An antibody Fv against DNA gyrase subunit A

The target, from Nocardioides DNA gyrase subunit A (possibly a single domain): MKNRNPEVGPEEDLQDALRQVHIYAAIAAAASDAHAILDVMLSAADPEAANRALVDRYAFTEVQAWAVMDLQFRRLTAMDRAKIEQRRHELGERVKDLERQLGRA

The starting Fv: VH: EVQLVESGPGLVKPSETLSLTCTVSRFSNDLYYWTWIRQPPGKGLEWIGGIYNDGYTSYSSWAKSRVTISVDTSKNQFSLKLSSVTAADTAVYYCARLDFGLSSDGLFIGLWGQGTLVTVSS VL: DIQMTQSPSSLSASVGDRVTITCQSIKSSSIKFSGWYQQKPGKAPKLLIYEVSKLQSGVPSRFSGSGSGTDFTLTISSLQPEDFATYYCAGFSYSSREFTFGQGTKVEIK

Computed backbone of the complex, before any changes:
Amino acid sequence: MKNRNPEVGPEEDLQDALRQVHIYAAIAAAASDAHAILDVMLSAADPEAANRALVDRYAFTEVQAWAVMDLQFRRLTAMDRAKIEQRRHELGERVKDLERQLGRA
Amino acid sequence: EVQLVESGPGLVKPSETLSLTCTVSRFSNDLYYWTWIRQPPGKGLEWIGGIYNDGYTSYSSWAKSRVTISVDTSKNQFSLKLSSVTAADTAVYYCARLDFGLSSDGLFIGLWGQGTLVTVSS
Amino acid sequence: DIQMTQSPSSLSASVGDRVTITCQSIKSSSIKFSGWYQQKPGKAPKLLIYEVSKLQSGVPSRFSGSGSGTDFTLTISSLQPEDFATYYCAGFSYSSREFTFGQGTKVEIK
């Protein structure tokens, strides 16, 4: 009974990929608008306030805003911004592949 | 699919360092928190600490003085070192992946390793 | 450390009973609910419910989750023999990146 159902494994993989696409959409947006993100952070009294300001200003979910706040400055170099965008693209393609495998696209 | 496998010595002498590695079958570049959890025999689950892919760590209050968690994304691995062990550190050790929710929910454990028993005995 | 408190710590029930387990975050309102986990003896825990009320794939519909704020509930509408296990809730704080389990609820056969 503990063996994977063929549809259960790909379905869980799809849900994981969708969550990662959700996170990377915000991280990519933030990396391309880093000065504005930093202004929000510097104006906030504490991390909870910064989270709420990002949610309000960018229409992020709370999860997305926390992921943006966790982005290390080293990820903002041109090379690392390109890697973020590349990973976002790869995750999008993985979603399409998984949907195809599940007979949905 | 992603799988997590714990490896390391099952027996550790008192006062020595417990060292475990968790190997992730694929994708170490995504944004997850990777965590270690233990369960002493007959007791509940105890979170030890975790590490974000970029190396940021967080530990339970008891773990801060004795635990180091590290990640090597190029090898799809993260590790646990627990120093100065005693019999109280005998437990099944699990590695796990904390997944993000789509809303304001907290992270949840989407993947568990099978666990490995580590016994602290002279 | 963040804290999650489960109630009861153990219970005895018969097949077919409705079982309710509660979980409360009592030390910080910033703790977000992680989910409900089931563990059978000798096995790794497994995710049962995430995002308060969403069932993980393969989890029977007799399991349900509800709650908001600091109070969360796991319900088994009609207990089955395979449901005798220990159940854990968990919480996570994004700001401190701390995770914790409740102390567990052991569901035993009567």

The site was largely helical. In the starting model, the heavy chain (HC) lay against the target's Asp16 to Tyr24 stretch and reached Val63, Asp70 and Arg87, while the light chain (LC) met Glu12, Glu62, Trp66 and Asp70. Antibody residues are marked HC or LC and numbered sequentially along each chain; unmarked residues belong to the target.

All structures and binding changes here were computational predictions, not experimental observations. Each round was built on, and compared with, the best design up to that point, called the reference.

Round 1. The predicted effect on affinity of HC Asn29Asp with HC Leu102Phe was beneficial, and both were kept. In CDR-H1, HC Asp29 preserved its predecessor's backbone hydrogen bond to Tyr24. In CDR-H3, HC Phe102 lay against Arg19 and His22, as the leucine had, and also reached Leu18. The broader ring plausibly covered more of that helix, although the pairing left the credit uncertain. HC Asp54 lost a backbone hydrogen bond to Arg74.

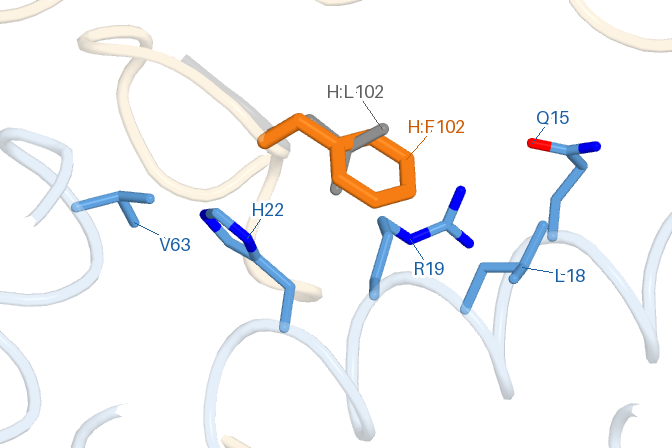
HC Leu102Phe beside Leu18, Arg19 and His22, with the old side chain gray, the new one orange and target residues blue. Dashes in these pictures mark polar contacts in a single prediction; the description keeps to bonds found in a majority of the models.

Round 2. The HC Tyr32Leu variant's affinity was estimated to be lower than the reference's. This CDR-H1 tyrosine had hydrogen-bonded to Asp16 and rested against Asp16 and Gln20. Leucine, shorter and without a hydroxyl, only grazed Gln20, and HC Leu31 lost its backbone hydrogen bond to that residue. This polar patch seemed to need more than hydrophobic bulk.

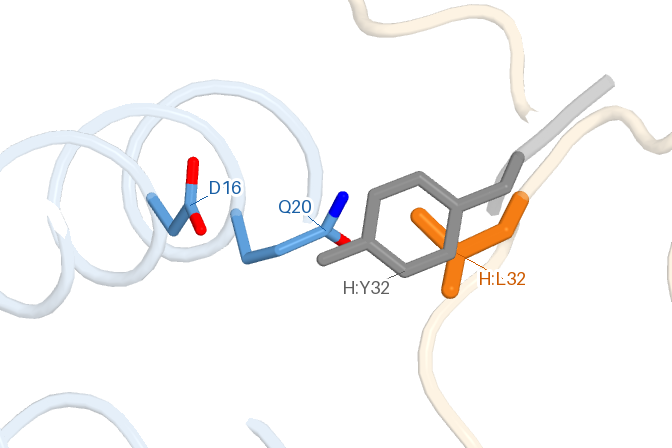
HC Tyr32Leu with Asp16 and Gln20.

Round 3. For HC Ser103Arg with LC Tyr94Arg, predicted affinity declined sharply. The CDR-H3 serine had brushed Val63, whereas its replacement found no lasting partner. In CDR-L3, LC Arg94 still lay against Trp66, so the contacts explained little. Arginine may have been a poor substitute for an aromatic ring there, but neither change was tested alone.

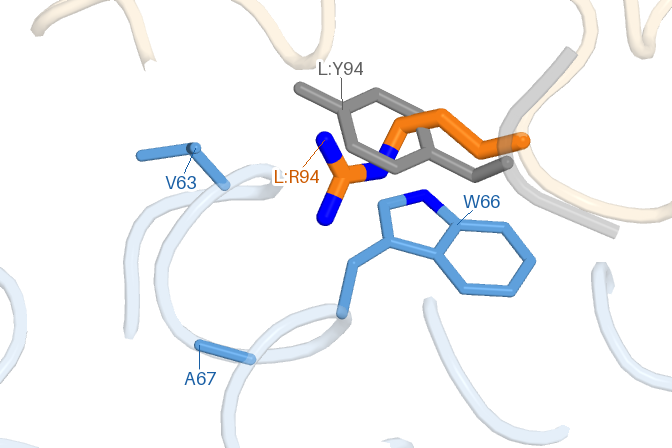
LC Tyr94Arg near Val63, Trp66 and Ala67.

Round 4. The computed effect of HC Ser103Leu with LC Lys32Thr was strongly detrimental. The variant could not be placed reliably on the target, so its contacts were unknown. In the reference, HC Ser103 had lightly touched Val63, and LC Lys32 in CDR-L1 had formed a salt bridge with Glu62. Short, neutral threonine could not supply that bridge, which offered one possible explanation.

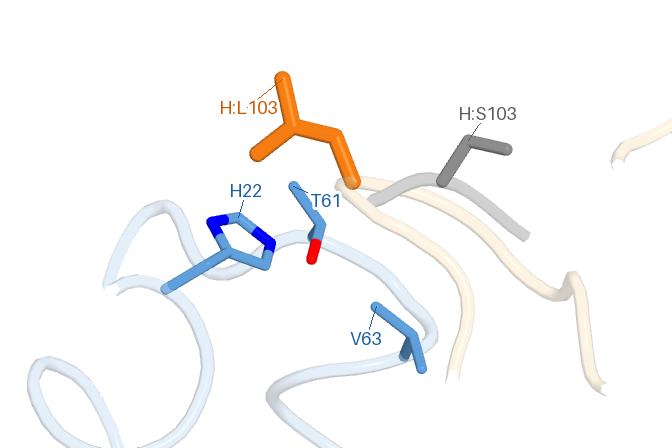
HC Ser103Leu, superimposed on the earlier design's pose, near His22, Thr61 and Val63.

Round 5. The HC Asp105Ser variant's affinity was estimated to exceed the reference's, and the serine was carried forward. The CDR-H3 aspartate had made no persistent contact, and serine only skimmed Val63. Elsewhere, HC Leu31 gained packing against Ile23 and Ala67, and LC Gln56 a hydrogen bond to Glu12. Removing an unpaired charge near an acidic surface may have let the Fv settle more closely.

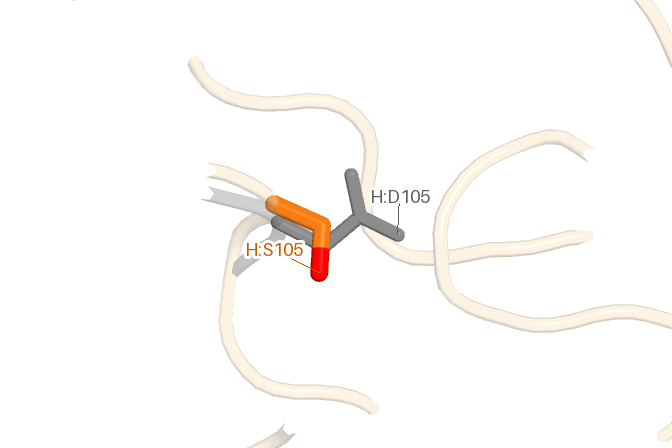
HC Asp105Ser, with no target residue near enough to draw.

Round 6. For LC Tyr50Asn, modelled affinity declined. This framework tyrosine had made only glancing contact with Gln15 and Arg19. Asparagine held neither, and the hydrogen bond from LC Gln56 to Glu12 disappeared. The ring probably helped support this edge of the interface despite its light touch.

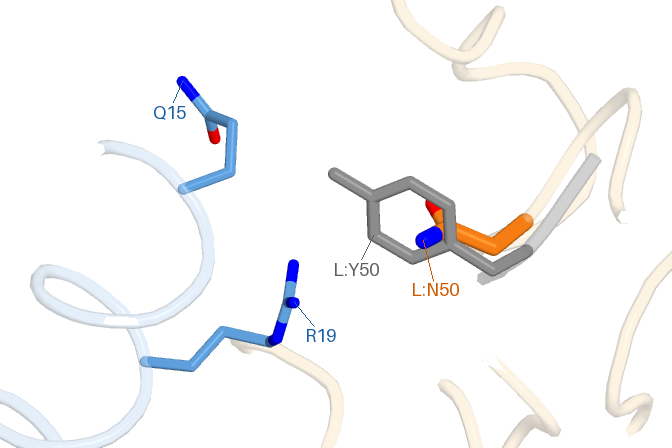
LC Tyr50Asn with Gln15 and Arg19.

Round 7. The expected effect on affinity of HC Asp30Gly with HC Tyr32Pro was severely detrimental. HC Asp30 had packed against Gln20 and formed a salt bridge with Arg87; glycine merely approached Tyr24. Proline gave up the tyrosine's contacts with Asp16 and Gln20, and HC Leu31 again lost its backbone hydrogen bond. Besides removing polar groups, a flexible glycine and a constrained proline could both have distorted CDR-H1.

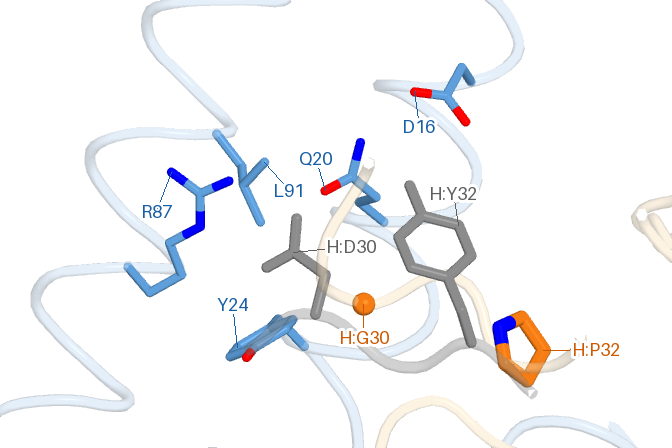
HC Asp30Gly and HC Tyr32Pro near Asp16, Gln20, Tyr24 and Arg87.

Round 8. With HC Tyr52Phe and HC Phe100Tyr, affinity was estimated to be higher than the reference's, and both changes stayed. Position 52 in CDR-H2, by then without a stable contact, now grazed Debye-range neighbor Asp70. In CDR-H3, HC Tyr100 kept the packing on Ile23 and Val63, added Ala67 (which HC Leu31 released), and made a backbone hydrogen bond to Arg19. HC Phe102 gained a backbone hydrogen bond to Thr61, and HC Ser103 paired main chain to main chain with Glu62 and Val63. The loop appeared better seated, though neither change could be singled out.

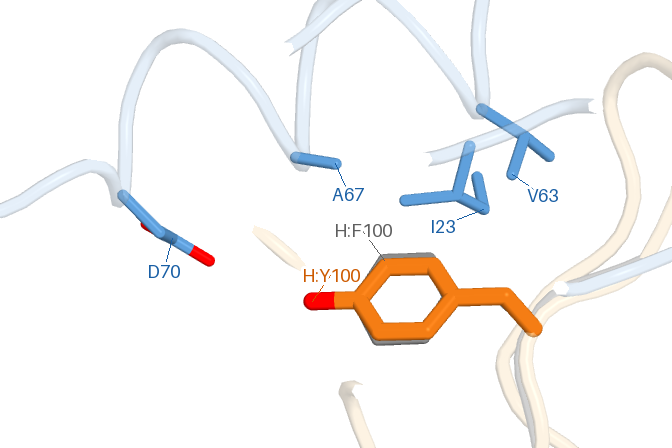
HC Phe100Tyr among Ile23, Val63, Ala67 and Asp70.

Round 9. For LC Glu98Gln, predicted affinity held steady, and the change was not adopted. Neither side chain at this CDR-L3 position engaged the target consistently, so its charge apparently mattered little.

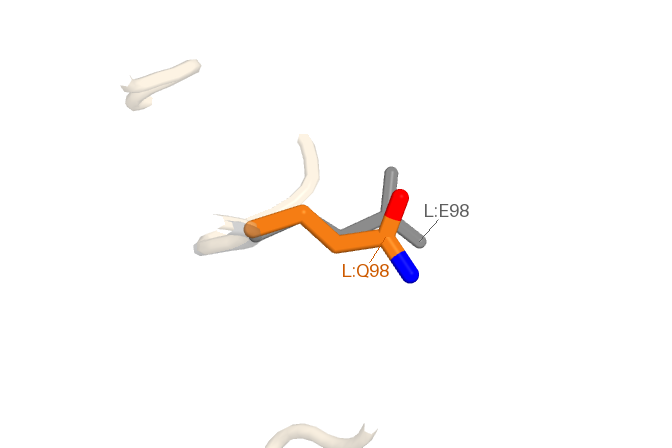
LC Glu98Gln, with no target residue within drawing distance.

Round 10. The predicted effect of LC Ser57Glu with LC Arg97Ala was strongly detrimental, and no trustworthy binding geometry emerged. LC Ser57 in CDR-L2 had rested on Glu11 and hydrogen-bonded to Glu12, while LC Arg97 in CDR-L3 had paired with Asp70. One change would have put a carboxylate beside acidic residues, and the other removed a salt bridge partner. Either could have been responsible.

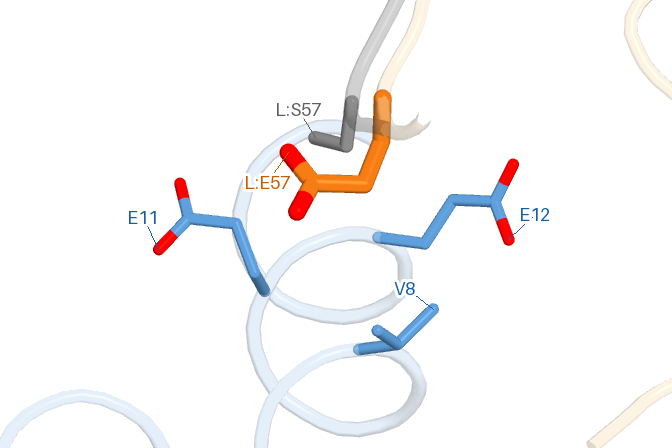
LC Ser57Glu near Val8, Glu11 and Glu12.

Round 11. With HC Tyr100Phe and HC Phe102Leu, affinity was estimated to be far below the reference's. HC Phe100 still covered Ile23, Val63 and Ala67 but lacked the backbone hydrogen bond to Arg19. HC Leu102 retained Arg19 and His22 while losing Leu18 and Thr61, and the main-chain pairing of HC Ser103 vanished. Together, the reversions seemed to loosen CDR-H3.

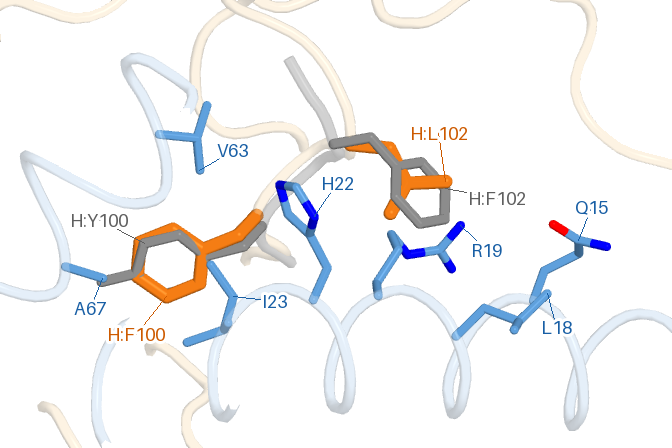
HC Phe102Leu and HC Tyr100Phe with Leu18, Arg19, His22, Ile23, Val63 and Ala67.

Round 12. For HC Tyr32Trp with LC Ser30Asn, computed affinity fell steeply. Tryptophan kept the contact with Gln20 but not the hydrogen bond to Asp16. In CDR-L1, LC Asn30 lay more firmly against Glu48 than serine had, and LC Ser95 joined it. However, CDR-H3 lost backbone hydrogen bonds to His22, Thr61 and Glu62, and HC Glu1 came close to the like-charged Glu12. The missing Asp16 bond echoed the other replacements of HC Tyr32, although the LC change could also have contributed.

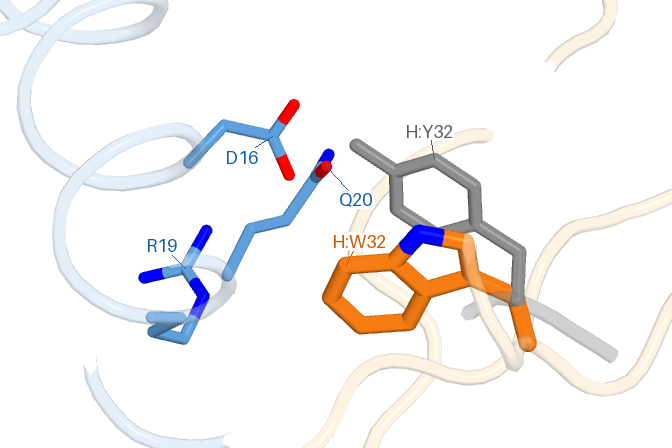
HC Tyr32Trp beside Asp16, Arg19 and Gln20.

Round 13. The modelled effect on affinity of LC Ser53Asp with LC Phe99Leu was beneficial, and this variant became the reference. Neither position, in CDR-L2 and CDR-L3 respectively, held a target contact before or after, so any influence was presumably indirect. HC Ser105 gained a backbone hydrogen bond to Glu62 and packing against Trp66, and LC Tyr94 hydrogen-bonded to Asp70. In exchange, the HC Asp99 salt bridge with Arg19 went, as did the packing of HC Tyr32 against Gln20 and of HC Tyr100 against Ala67.

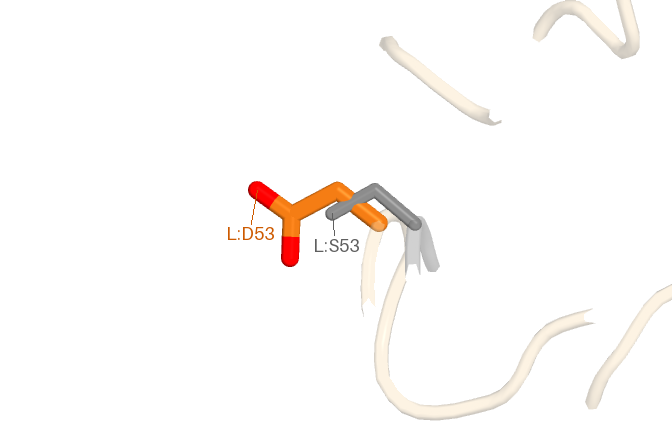
LC Ser53Asp, with no target residue close enough to show.

Round 14. With HC Phe102Met and LC Ser57Lys, affinity was estimated to be much lower than the reference's. Methionine reached Leu18, Arg19 and His22 but lost the backbone hydrogen bonds to His22 and Thr61, and those of HC Ser103 and HC Ser105 went too. LC Lys57 kept Glu11, lost Glu12 and formed no salt bridge. Renewed HC contacts with Arg19 and Tyr24 did not compensate. A flexible side chain may have braced CDR-H3 less well than a ring, though the lysine's share was unknown.

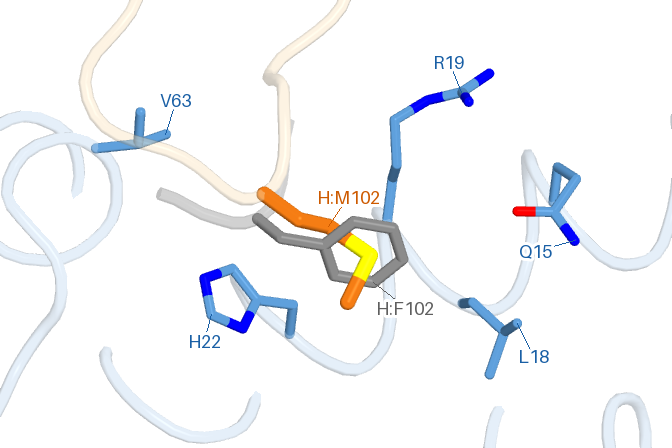
HC Phe102Met against Leu18, Arg19 and His22.

Round 15. For HC Ser104Ile with HC Leu107Ile, predicted affinity dropped markedly. Both original CDR-H3 residues had skimmed Val63, and the serine Glu62 as well. HC Ile104 now pressed against Glu62, HC Ile107 lost touch with the target, and LC Tyr94 gained Val63. HC Ser103 lost its main-chain pairing and HC Leu31 its bond to Gln20. Beta-branched side chains restrict the backbone and may have disfavored the bound loop shape.

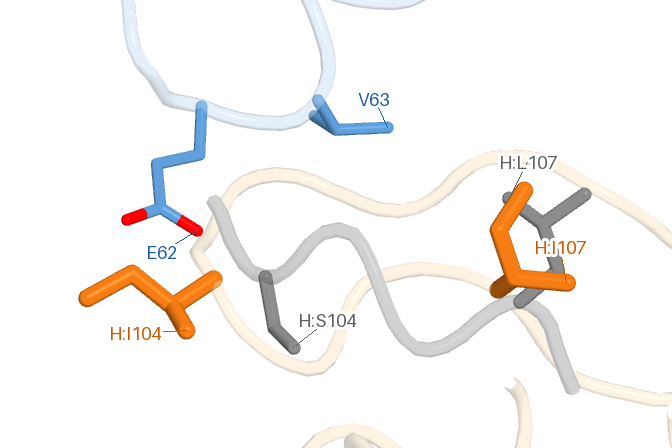
HC Ser104Ile and HC Leu107Ile near Glu62 and Val63.

Round 16. No appreciable effect on affinity was expected from HC Ser103Glu, and the reference stood. Glutamate preserved the main-chain pairing with Glu62 and Val63, while HC Asp99 and HC Tyr100 regained bonds to Arg19. This position seemed to work through its backbone. That did not establish that any side chain would do, since arginine and leucine had appeared only in unfavorable pairs.

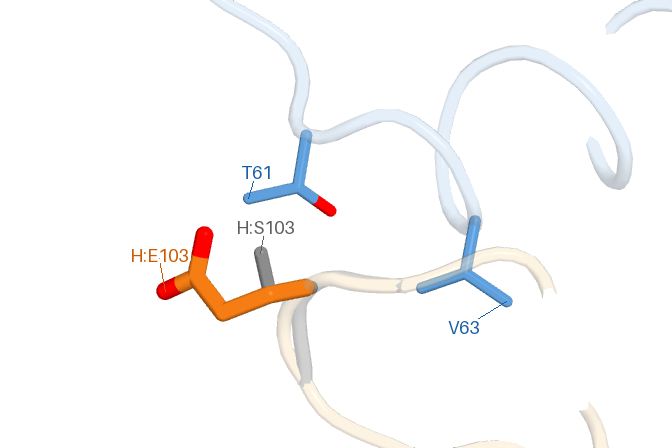
HC Ser103Glu beside Thr61 and Val63.

Round 17. The HC Phe102Leu variant's affinity was estimated to be far lower than the reference's. Leucine kept Arg19 and His22 but again lost Leu18 and Thr61. HC Ser103 and HC Ser105 lost their backbone bonds to Glu62, and the latter left Trp66, despite gains nearby at Arg19, Glu62 and Ala67. Made alone, this change showed that the phenylalanine mattered in the model, probably by filling the site and positioning the loop.

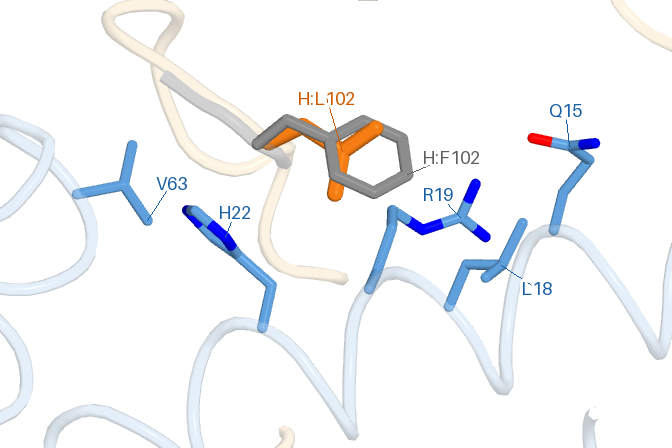
HC Phe102Leu with Gln15, Leu18, Arg19, His22 and Val63.

Round 18. For HC Asp30Glu, computed affinity declined sharply. Glutamate retained Gln20 and the Arg87 salt bridge, and added packing against Arg87 and Leu91, so the local contacts did not explain the result. Farther away, CDR-H3 gained some packing but lost backbone bonds to Glu62 and the HC Ser105 contact with Trp66. The extra methylene may have shifted how the whole Fv sat.

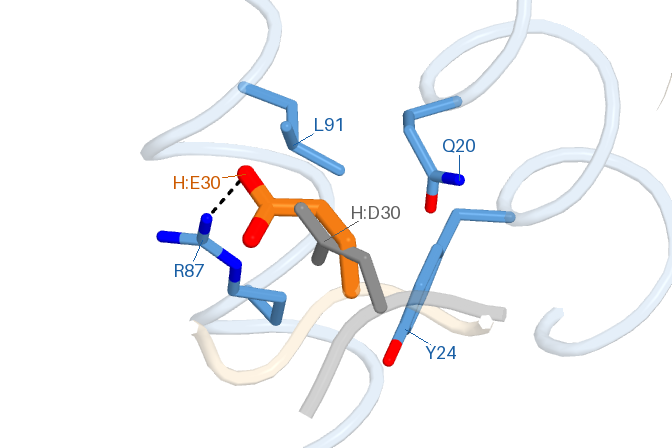
HC Asp30Glu among Gln20, Tyr24, Arg87 and Leu91.

The best design overall came from round 13, with a confidently modelled interface and a predicted affinity far above the starting Fv's. It carried HC Asn29Asp, Tyr52Phe, Phe100Tyr, Leu102Phe and Asp105Ser, together with LC Ser53Asp and Phe99Leu.

Its sequence: VH: EVQLVESGPGLVKPSETLSLTCTVSRFSDDLYYWTWIRQPPGKGLEWIGGIFNDGYTSYSSWAKSRVTISVDTSKNQFSLKLSSVTAADTAVYYCARLDYGFSSSGLFIGLWGQGTLVTVSS VL: DIQMTQSPSSLSASVGDRVTITCQSIKSSSIKFSGWYQQKPGKAPKLLIYEVDKLQSGVPSRFSGSGSGTDFTLTISSLQPEDFATYYCAGFSYSSRELTFGQGTKVEIK

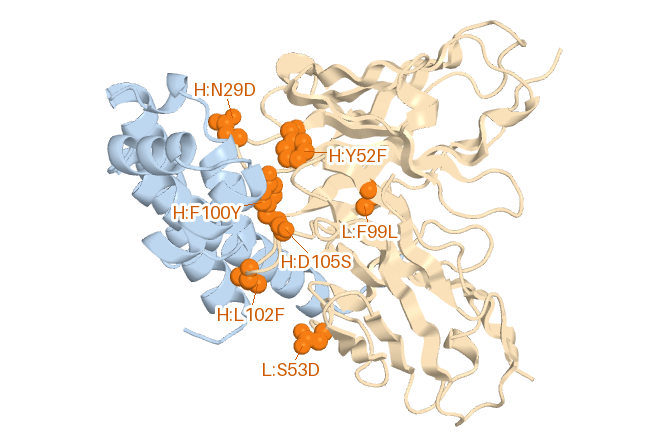
The final complex, with the target pale blue, the Fv pale orange and side chains that differ from the start as orange spheres.

The predictions favored a CDR-H3 with aromatic anchors and a well-seated backbone. Phenylalanine at HC 102, against Leu18, Arg19 and His22, had the most direct support; tyrosine at HC 100, over Ile23 and Val63, was tested only in combination. Small, neutral serine suited HC 105, while HC 103 accepted serine or glutamate and paired with the main chain of Glu62 and Val63.

Around that core, the predictions favored precise polar partners: aspartate at HC 30 for Arg87, tyrosine at HC 32 for Asp16, and tyrosine at LC 50 beside Arg19. Paired changes also argued, less firmly, for keeping LC Lys32 at Glu62, LC Arg97 at Asp70, LC Tyr94 at Trp66 and a small LC Ser57 beside Glu11 and Glu12. The things to avoid were replacing the ring at HC 102 with an aliphatic chain, losing the HC Tyr32 hydrogen bond, lengthening HC Asp30, and gaining side-chain packing at the expense of the backbone bonds to Thr61, Glu62 and Val63.